Student: The target is a bacterial GIY-YIG domain-containing protein, with this sequence: MTQRNDPQSWYVYILQCSDRSLYTGIAKDLEKRVAQHNSGTGAKYTRGRTPVELVFVEGMRCHGDALRRECQIKRMSLAQKRKIIEAATF

The starting design is a 69-residue minibinder: QNGELIEIQLFERLRVRREGRLRPNPVQTSPVRVTPEERERVIEELRRKHVAMMARIVGVEEIELRVRQ

Predicted starting complex, target first:
């Protein structure tokens, strides 16, 4: 039986932390990952900077694409990151 | 032919509550290859997936969708 093909199985995301800094990550289960960040069991960077706010999400076809996109975003300046967040709003 | 693949990309604006205010939250896809026959079904499935996901994360009030082809 052919299963439904999900062409977007990984996510690259940006969080705005309580100190207004930006955190970039990837996840297969975005809901679980954001909950981990806000419960203090996520990344060390975000643990002391809660609550975090999800400000950008990009669906990626596979894990490798998500890793590559994460790397691209992490190398961006703050101004460049703000641009992609704002451009995705229309 | 009906099997021809086309490339689409979704840009979605989901209204979510942040700090007691409604704010757009951008959700988008990387490009997706679909047949013309499955285009509308895939768009709707992705939209529903994104709404369900964001409702569980932060709450969703509205969705506005733009598809680039």

Where does it sit?

Tutor: Its second strand pairs with the target strand running from E53 to M60. Its helix lies against target Y11, L30 and E31, and its first and fourth strands meet the target's last residue, F90. All the structures and outcomes we discuss are computed predictions about this interface, not measurements. Each mutant is compared with the baseline, the best design so far, and edits always refer to the binder.

Student: Would the M53W mutant outcompete the starting design?

Tutor: No, it is predicted to lose badly. Binder M53, on the helix, rests against target Y11 and L30, whereas the mutant cannot be placed reliably. A rigid indole may be too bulky where flexible methionine fits.

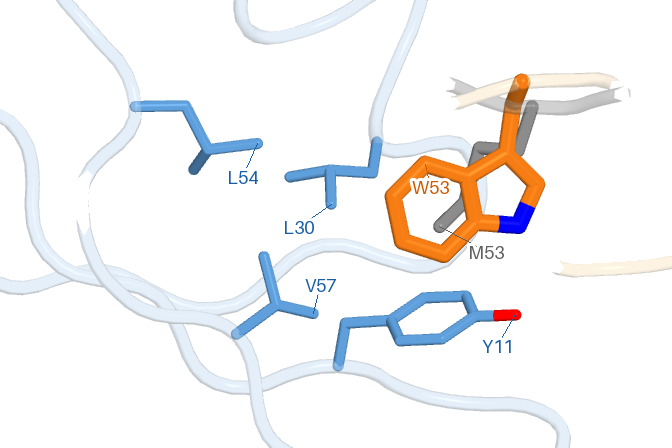
M53W near target Y11 and L30, with the old side chain gray, the new one orange and target residues blue. In every panel, a dashed line is a polar contact in that particular model; a bond that most other predictions lack is treated as absent in the text.

Student: Should I expect R13I+M53L+I57R to boost binding?

Tutor: No, expect a steep decline. In the baseline, binder R13 hydrogen-bonds to the backbone of target T89, while binder I57 covers target L30, E31, V34 and L54. The mutant has no dependable docking. Arginine on that largely greasy patch is a suspect, but any of the edits could contribute.

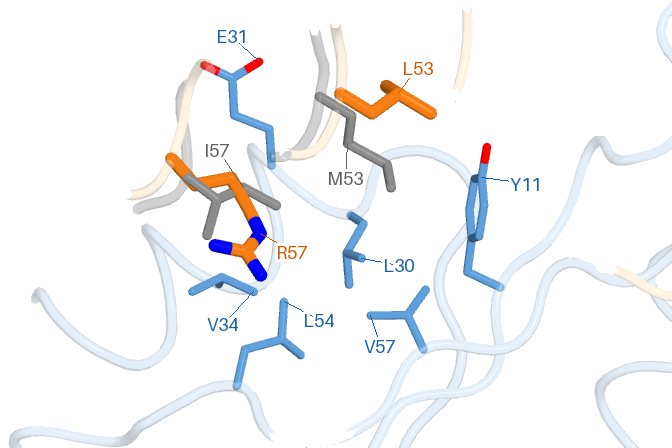
I57R and M53L laid onto the earlier pose, near target Y11, L30, V34 and L54.

Student: Where does S30L belong: stronger binder, weaker binder or no change?

Tutor: Weaker, by prediction. Binder S30, in a loop, hydrogen-bonds to target Q8 and G59. Leucine removes the hydroxyl and adds bulk, which may be why the binding mode becomes uncertain.

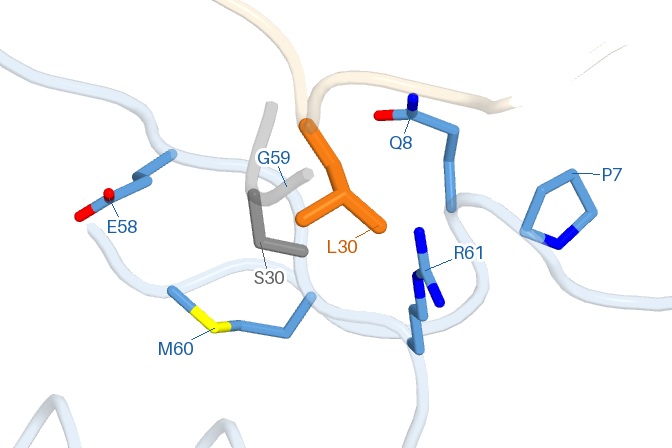
S30L beside target Q8, G59 and M60.

Student: Does T29Q+S30H+R66D hold the target more tightly?

Tutor: Seemingly not; its modelled grip loosens greatly. Binder T29 and S30 normally meet target Q8, and binder R66 lies against target F90. No convincing arrangement replaces these contacts, and I cannot separate the edits' effects.

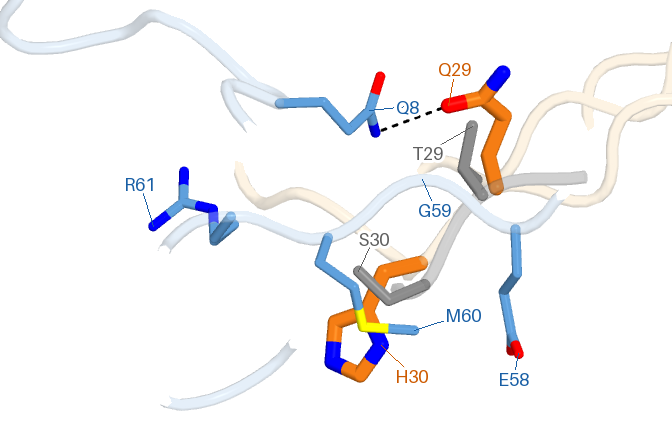
S30H and T29Q near target Q8, G59 and M60.

Student: Would E12L+N25A beat the baseline to the target?

Tutor: Yes, it is predicted to, so both edits carry forward. Binder position 12 gives up a faint touch on target F90, and position 25 trades a hydrogen bond to target L54's backbone for a glancing contact. Binder H50 now meets target Q8. These shifts don't clearly explain the gain or single out either edit.

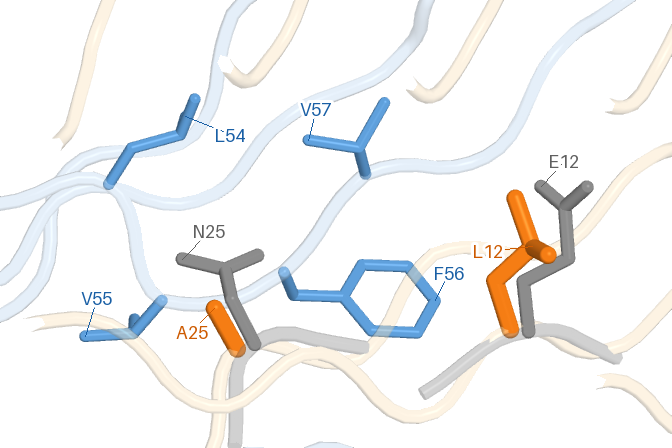
N25A and E12L, with target L54, V55, F56 and V57.

Student: Is a boost likely from P26L?

Tutor: Yes, a boost is expected, and L26 joins the baseline. Proline lacks the backbone NH used in strand pairing. Leucine keeps the backbone hydrogen bond with target V57, adds one with V55, and leans on target F56 and A87 instead of A88. The longer pairing plausibly outweighs some contacts lost at binder S30.

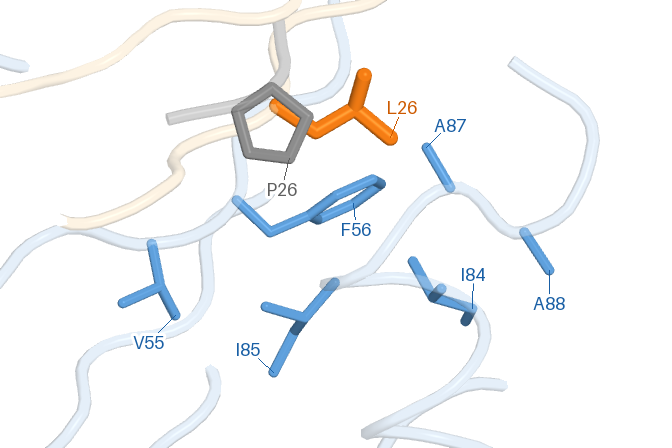
P26L among target V55, F56, A87 and A88.

Student: How would you sort T29I: stronger, weaker or unchanged?

Tutor: Weaker, in the prediction. Both side chains touch target Q8 from the end of the pairing strand. However, binder Q28 leaves target F56, and binder H50 shifts from target Q8 to Y11, so the cost may be indirect.

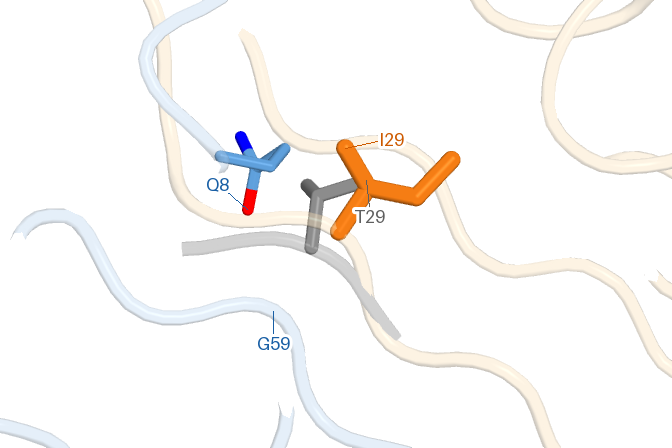
T29I beside target Q8 and G59.

Student: Does R23P tighten the grip?

Tutor: Seemingly not; the predicted grip is far looser. Binder R23 lies against target E53, while proline only grazes E53 and V55. Binder R18 also stops packing against that glutamate. Losing a positive charge near an acid could hurt, as could constraining the strand with proline.

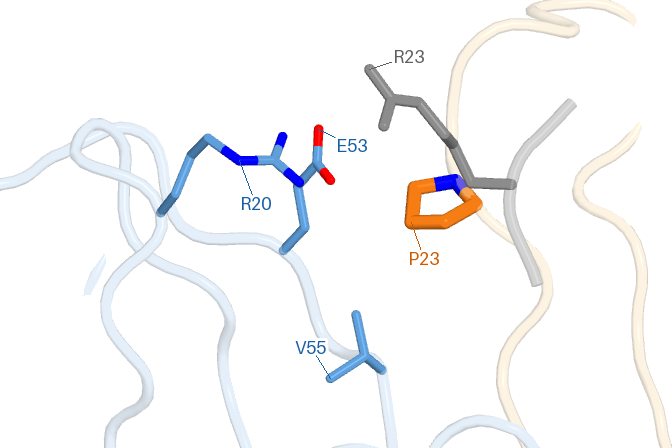
R23P near target R20, E53 and V55.

Student: Would L26P+T29I outcompete the baseline?

Tutor: No, it is expected to lose heavily. Binder P26 forfeits the backbone bond to target V55 and the packing against F56 and A87. Binder I29 only brushes target G59, and binder S30 loses its hydrogen bond to target Q8. The strand seems less well secured at both ends.

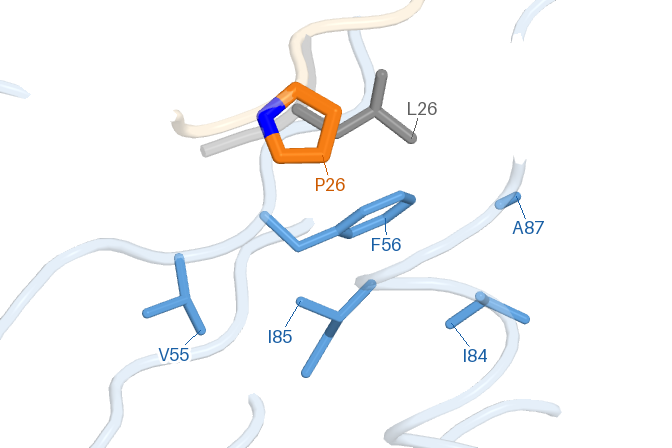
L26P near target V55, F56 and A87.

Student: Should I expect better binding from L26I?

Tutor: Yes, a gain is predicted, and I26 is kept. Isoleucine makes the same backbone bonds with target V55 and V57 and touches the same F56 and A87. The contacts don't explain the difference, though beta-branched side chains generally suit strands.

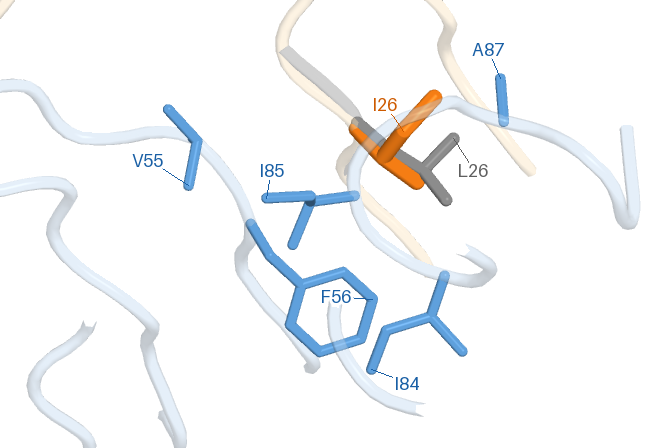
L26I near target V55, F56 and A87.

Student: Which bin takes R56L+L65R: stronger, weaker or no change?

Tutor: Much weaker, as modelled, with no trustworthy placement. Leucine cannot make the salt bridge from binder R56 to target E31, a plausible cost. Binder L65 only skims target F90, but a charge there might disturb the binder's own fold.

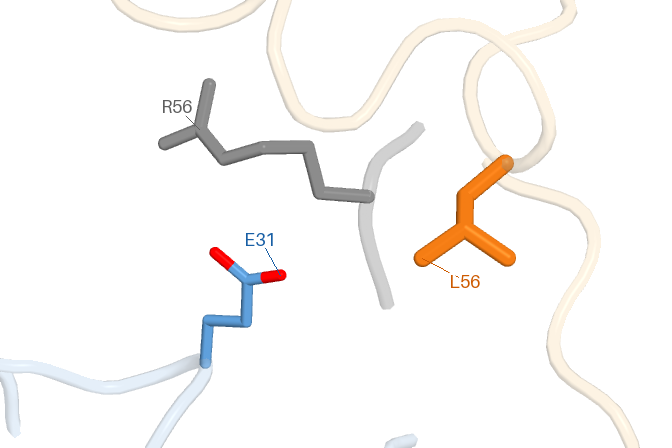
R56L laid onto the earlier pose, beside target E31.

Student: Does I26P+T29I+V58E hold on more tightly?

Tutor: Seemingly yes; the predicted hold improves, and all three edits enter the baseline. Binder P26 loses the backbone bond to target V55 but settles against I85 and A88, while binder I29 slips off target Q8. Binder R13, R18 and Q28 gain contacts with target F90, N38 and A88, respectively.

This mutant differs from the earlier L26P+T29I mutant only by V58E, so that loop edit makes the difference between them. Yet neither valine nor glutamate there steadily touches the target. An effect on the binder's shape or overall charge is possible, but the contacts leave it open.

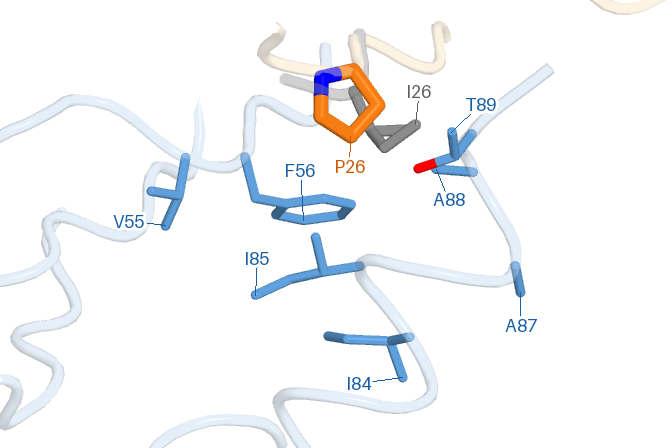
I26P among target V55, F56, I85 and A88.

Student: Would V27S+M53G win out over this baseline?

Tutor: No, it is predicted to fall far behind, without a settled docking. Binder V27 covers target V57, and binder M53 covers target Y11, D29 and L30. Serine and glycine presumably strip away nonpolar packing, and glycine may also destabilize the helix.

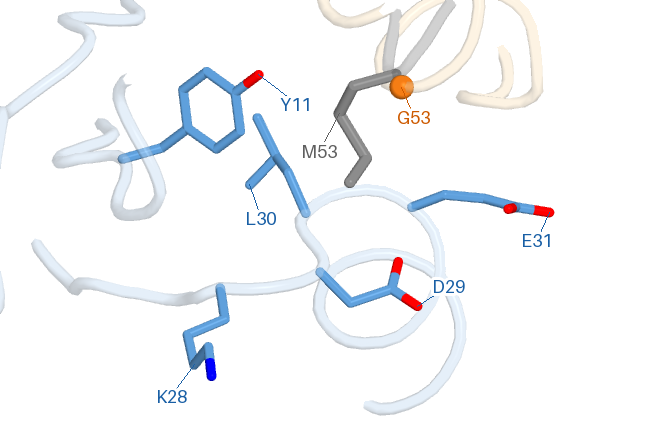
M53G near target Y11, D29 and L30.

Student: Should I expect I57Y to strengthen binding?

Tutor: No, expect a decline. Binder I57, just past the helix, touches target L30 and E31. Tyrosine keeps E31 and reaches V34 and L54, but both it and binder M53 lose target L30. The larger ring may push the helix off that leucine.

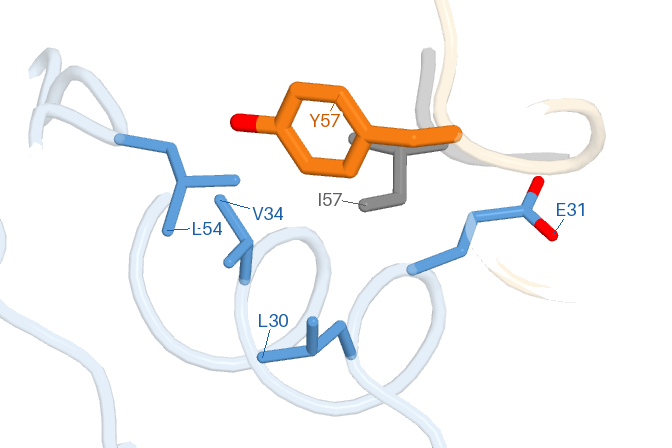
I57Y among target L30, E31, V34 and L54.

Student: Is R13K+E19V+L65K stronger, weaker or unchanged?

Tutor: Far weaker, by prediction, and its position on the target is unresolved. Binder R13 lies against target F90 and hydrogen-bonds to its backbone, which lysine may reproduce poorly. Binder E19 and L65 hardly touch the target, but their edits could matter through folding.

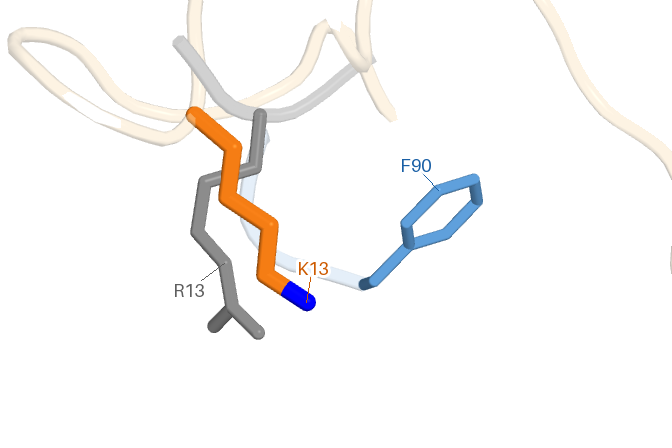
R13K beside target F90.

Student: Does P26V+H50V+I57R grip more firmly?

Tutor: Seemingly not; the computed grip is much looser, with no reliable complex. Valine cannot replace the hydrogen bond from binder H50 to target Y11, and arginine brings charge beside target L30. Binder P26's fit against target I85 and A88 is also at stake, so the cause is ambiguous.

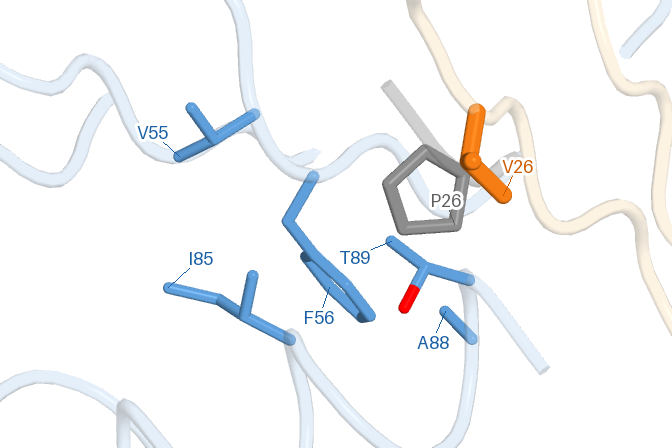
P26V near target F56, I85 and A88.

Student: Would A25F outcompete the baseline?

Tutor: No, it is predicted to lose by a wide margin. Binder A25 touches target V55, whereas phenylalanine spreads across L54 to V57, and binder R18 gains a salt bridge with target E53. But binder F11 leaves target A88 and F90, and binder R13 loses its bond to F90. Local bulk seems to lever the binder away from the target's tail.

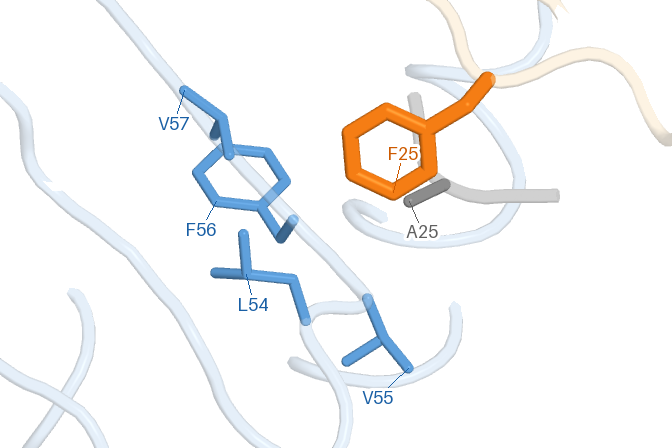
A25F along target L54, V55, F56 and V57.

Student: Should I expect a boost from S30A?

Tutor: No, expect about the same binding, so S30 stays. Alanine loses the hydroxyl's bond to target G59, but keeps the backbone pairing and touches target R61. Set beside the leucine mutant, this suggests that small size matters more than the hydroxyl.

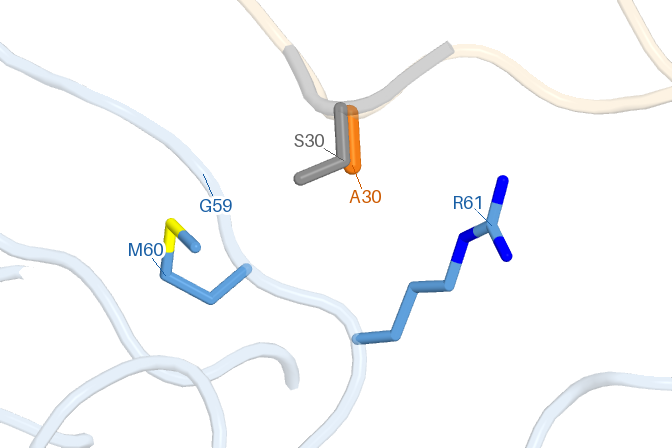
S30A beside target G59, M60 and R61.

Student: How does K49E sort: stronger, weaker or no change?

Tutor: No real change is predicted, and K49 stays. This helix lysine hydrogen-bonds to target S9 and the backbone of P7. Glutamate keeps a bond to S9, while binder R56 loses its salt bridge to target D29. Positive charge at binder position 49 appears dispensable.

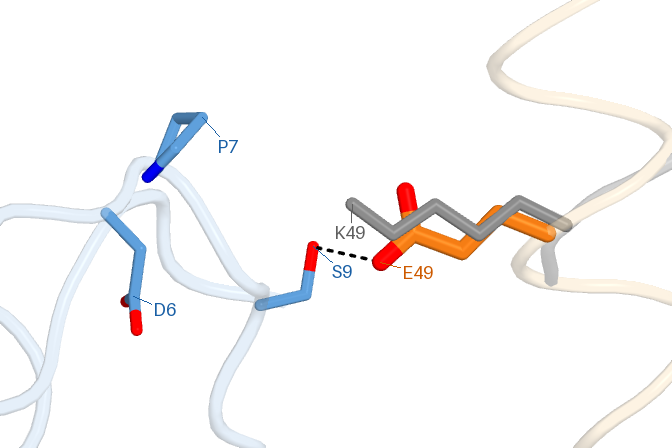
K49E near target D6, P7 and S9.

Student: Which design ranks highest overall?

Tutor: The one carrying E12L+N25A+T29I+V58E, with proline at position 26 as in the start. It is predicted to bind far better than the starting design, with a confidently modelled interface: QNGELIEIQLFLRLRVRREGRLRPAPVQISPVRVTPEERERVIEELRRKHVAMMARIEGVEEIELRVRQ

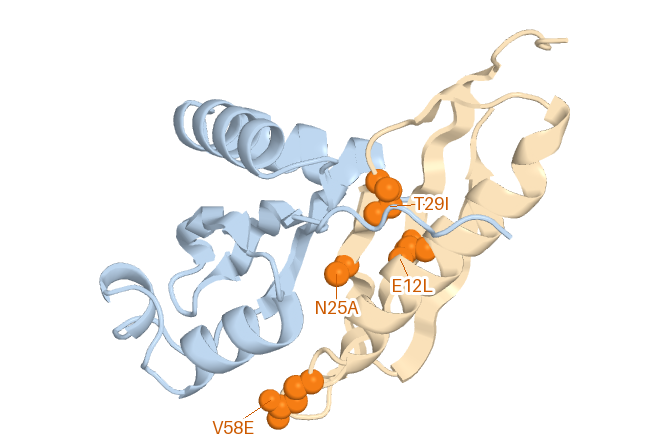
The final complex, with the target pale blue, the binder pale orange and side chains that differ from the start as orange spheres.

Student: What does this target want from a binder?

Tutor: The predictions favor a strand whose backbone pairs with target V57 and G59 through binder positions 26, 28 and 30, with nonpolar V27 between and small residues at 25 and 30. At 26, isoleucine beats leucine, which beats proline, while the binder carries V58. Proline nevertheless serves well alongside I29 and E58, so context matters.

On and just after the helix, they favor binder M53, M54 and I57 over the target's Y11 and L30 patch, with binder H50 hydrogen-bonding to Y11 and binder R56 pairing with target D29 and E31. Binder R23 supplies positive charge to target E53, while binder F11 and R13 hold the target's tail at F90. Several of these roles rest only on contacts or combined edits.

They disfavor bulky side chains at binder positions 25 and 30, large rings at 53 and 57, and proline at 23. Extra contact at one position can cost more elsewhere, so judge each edit across the whole interface.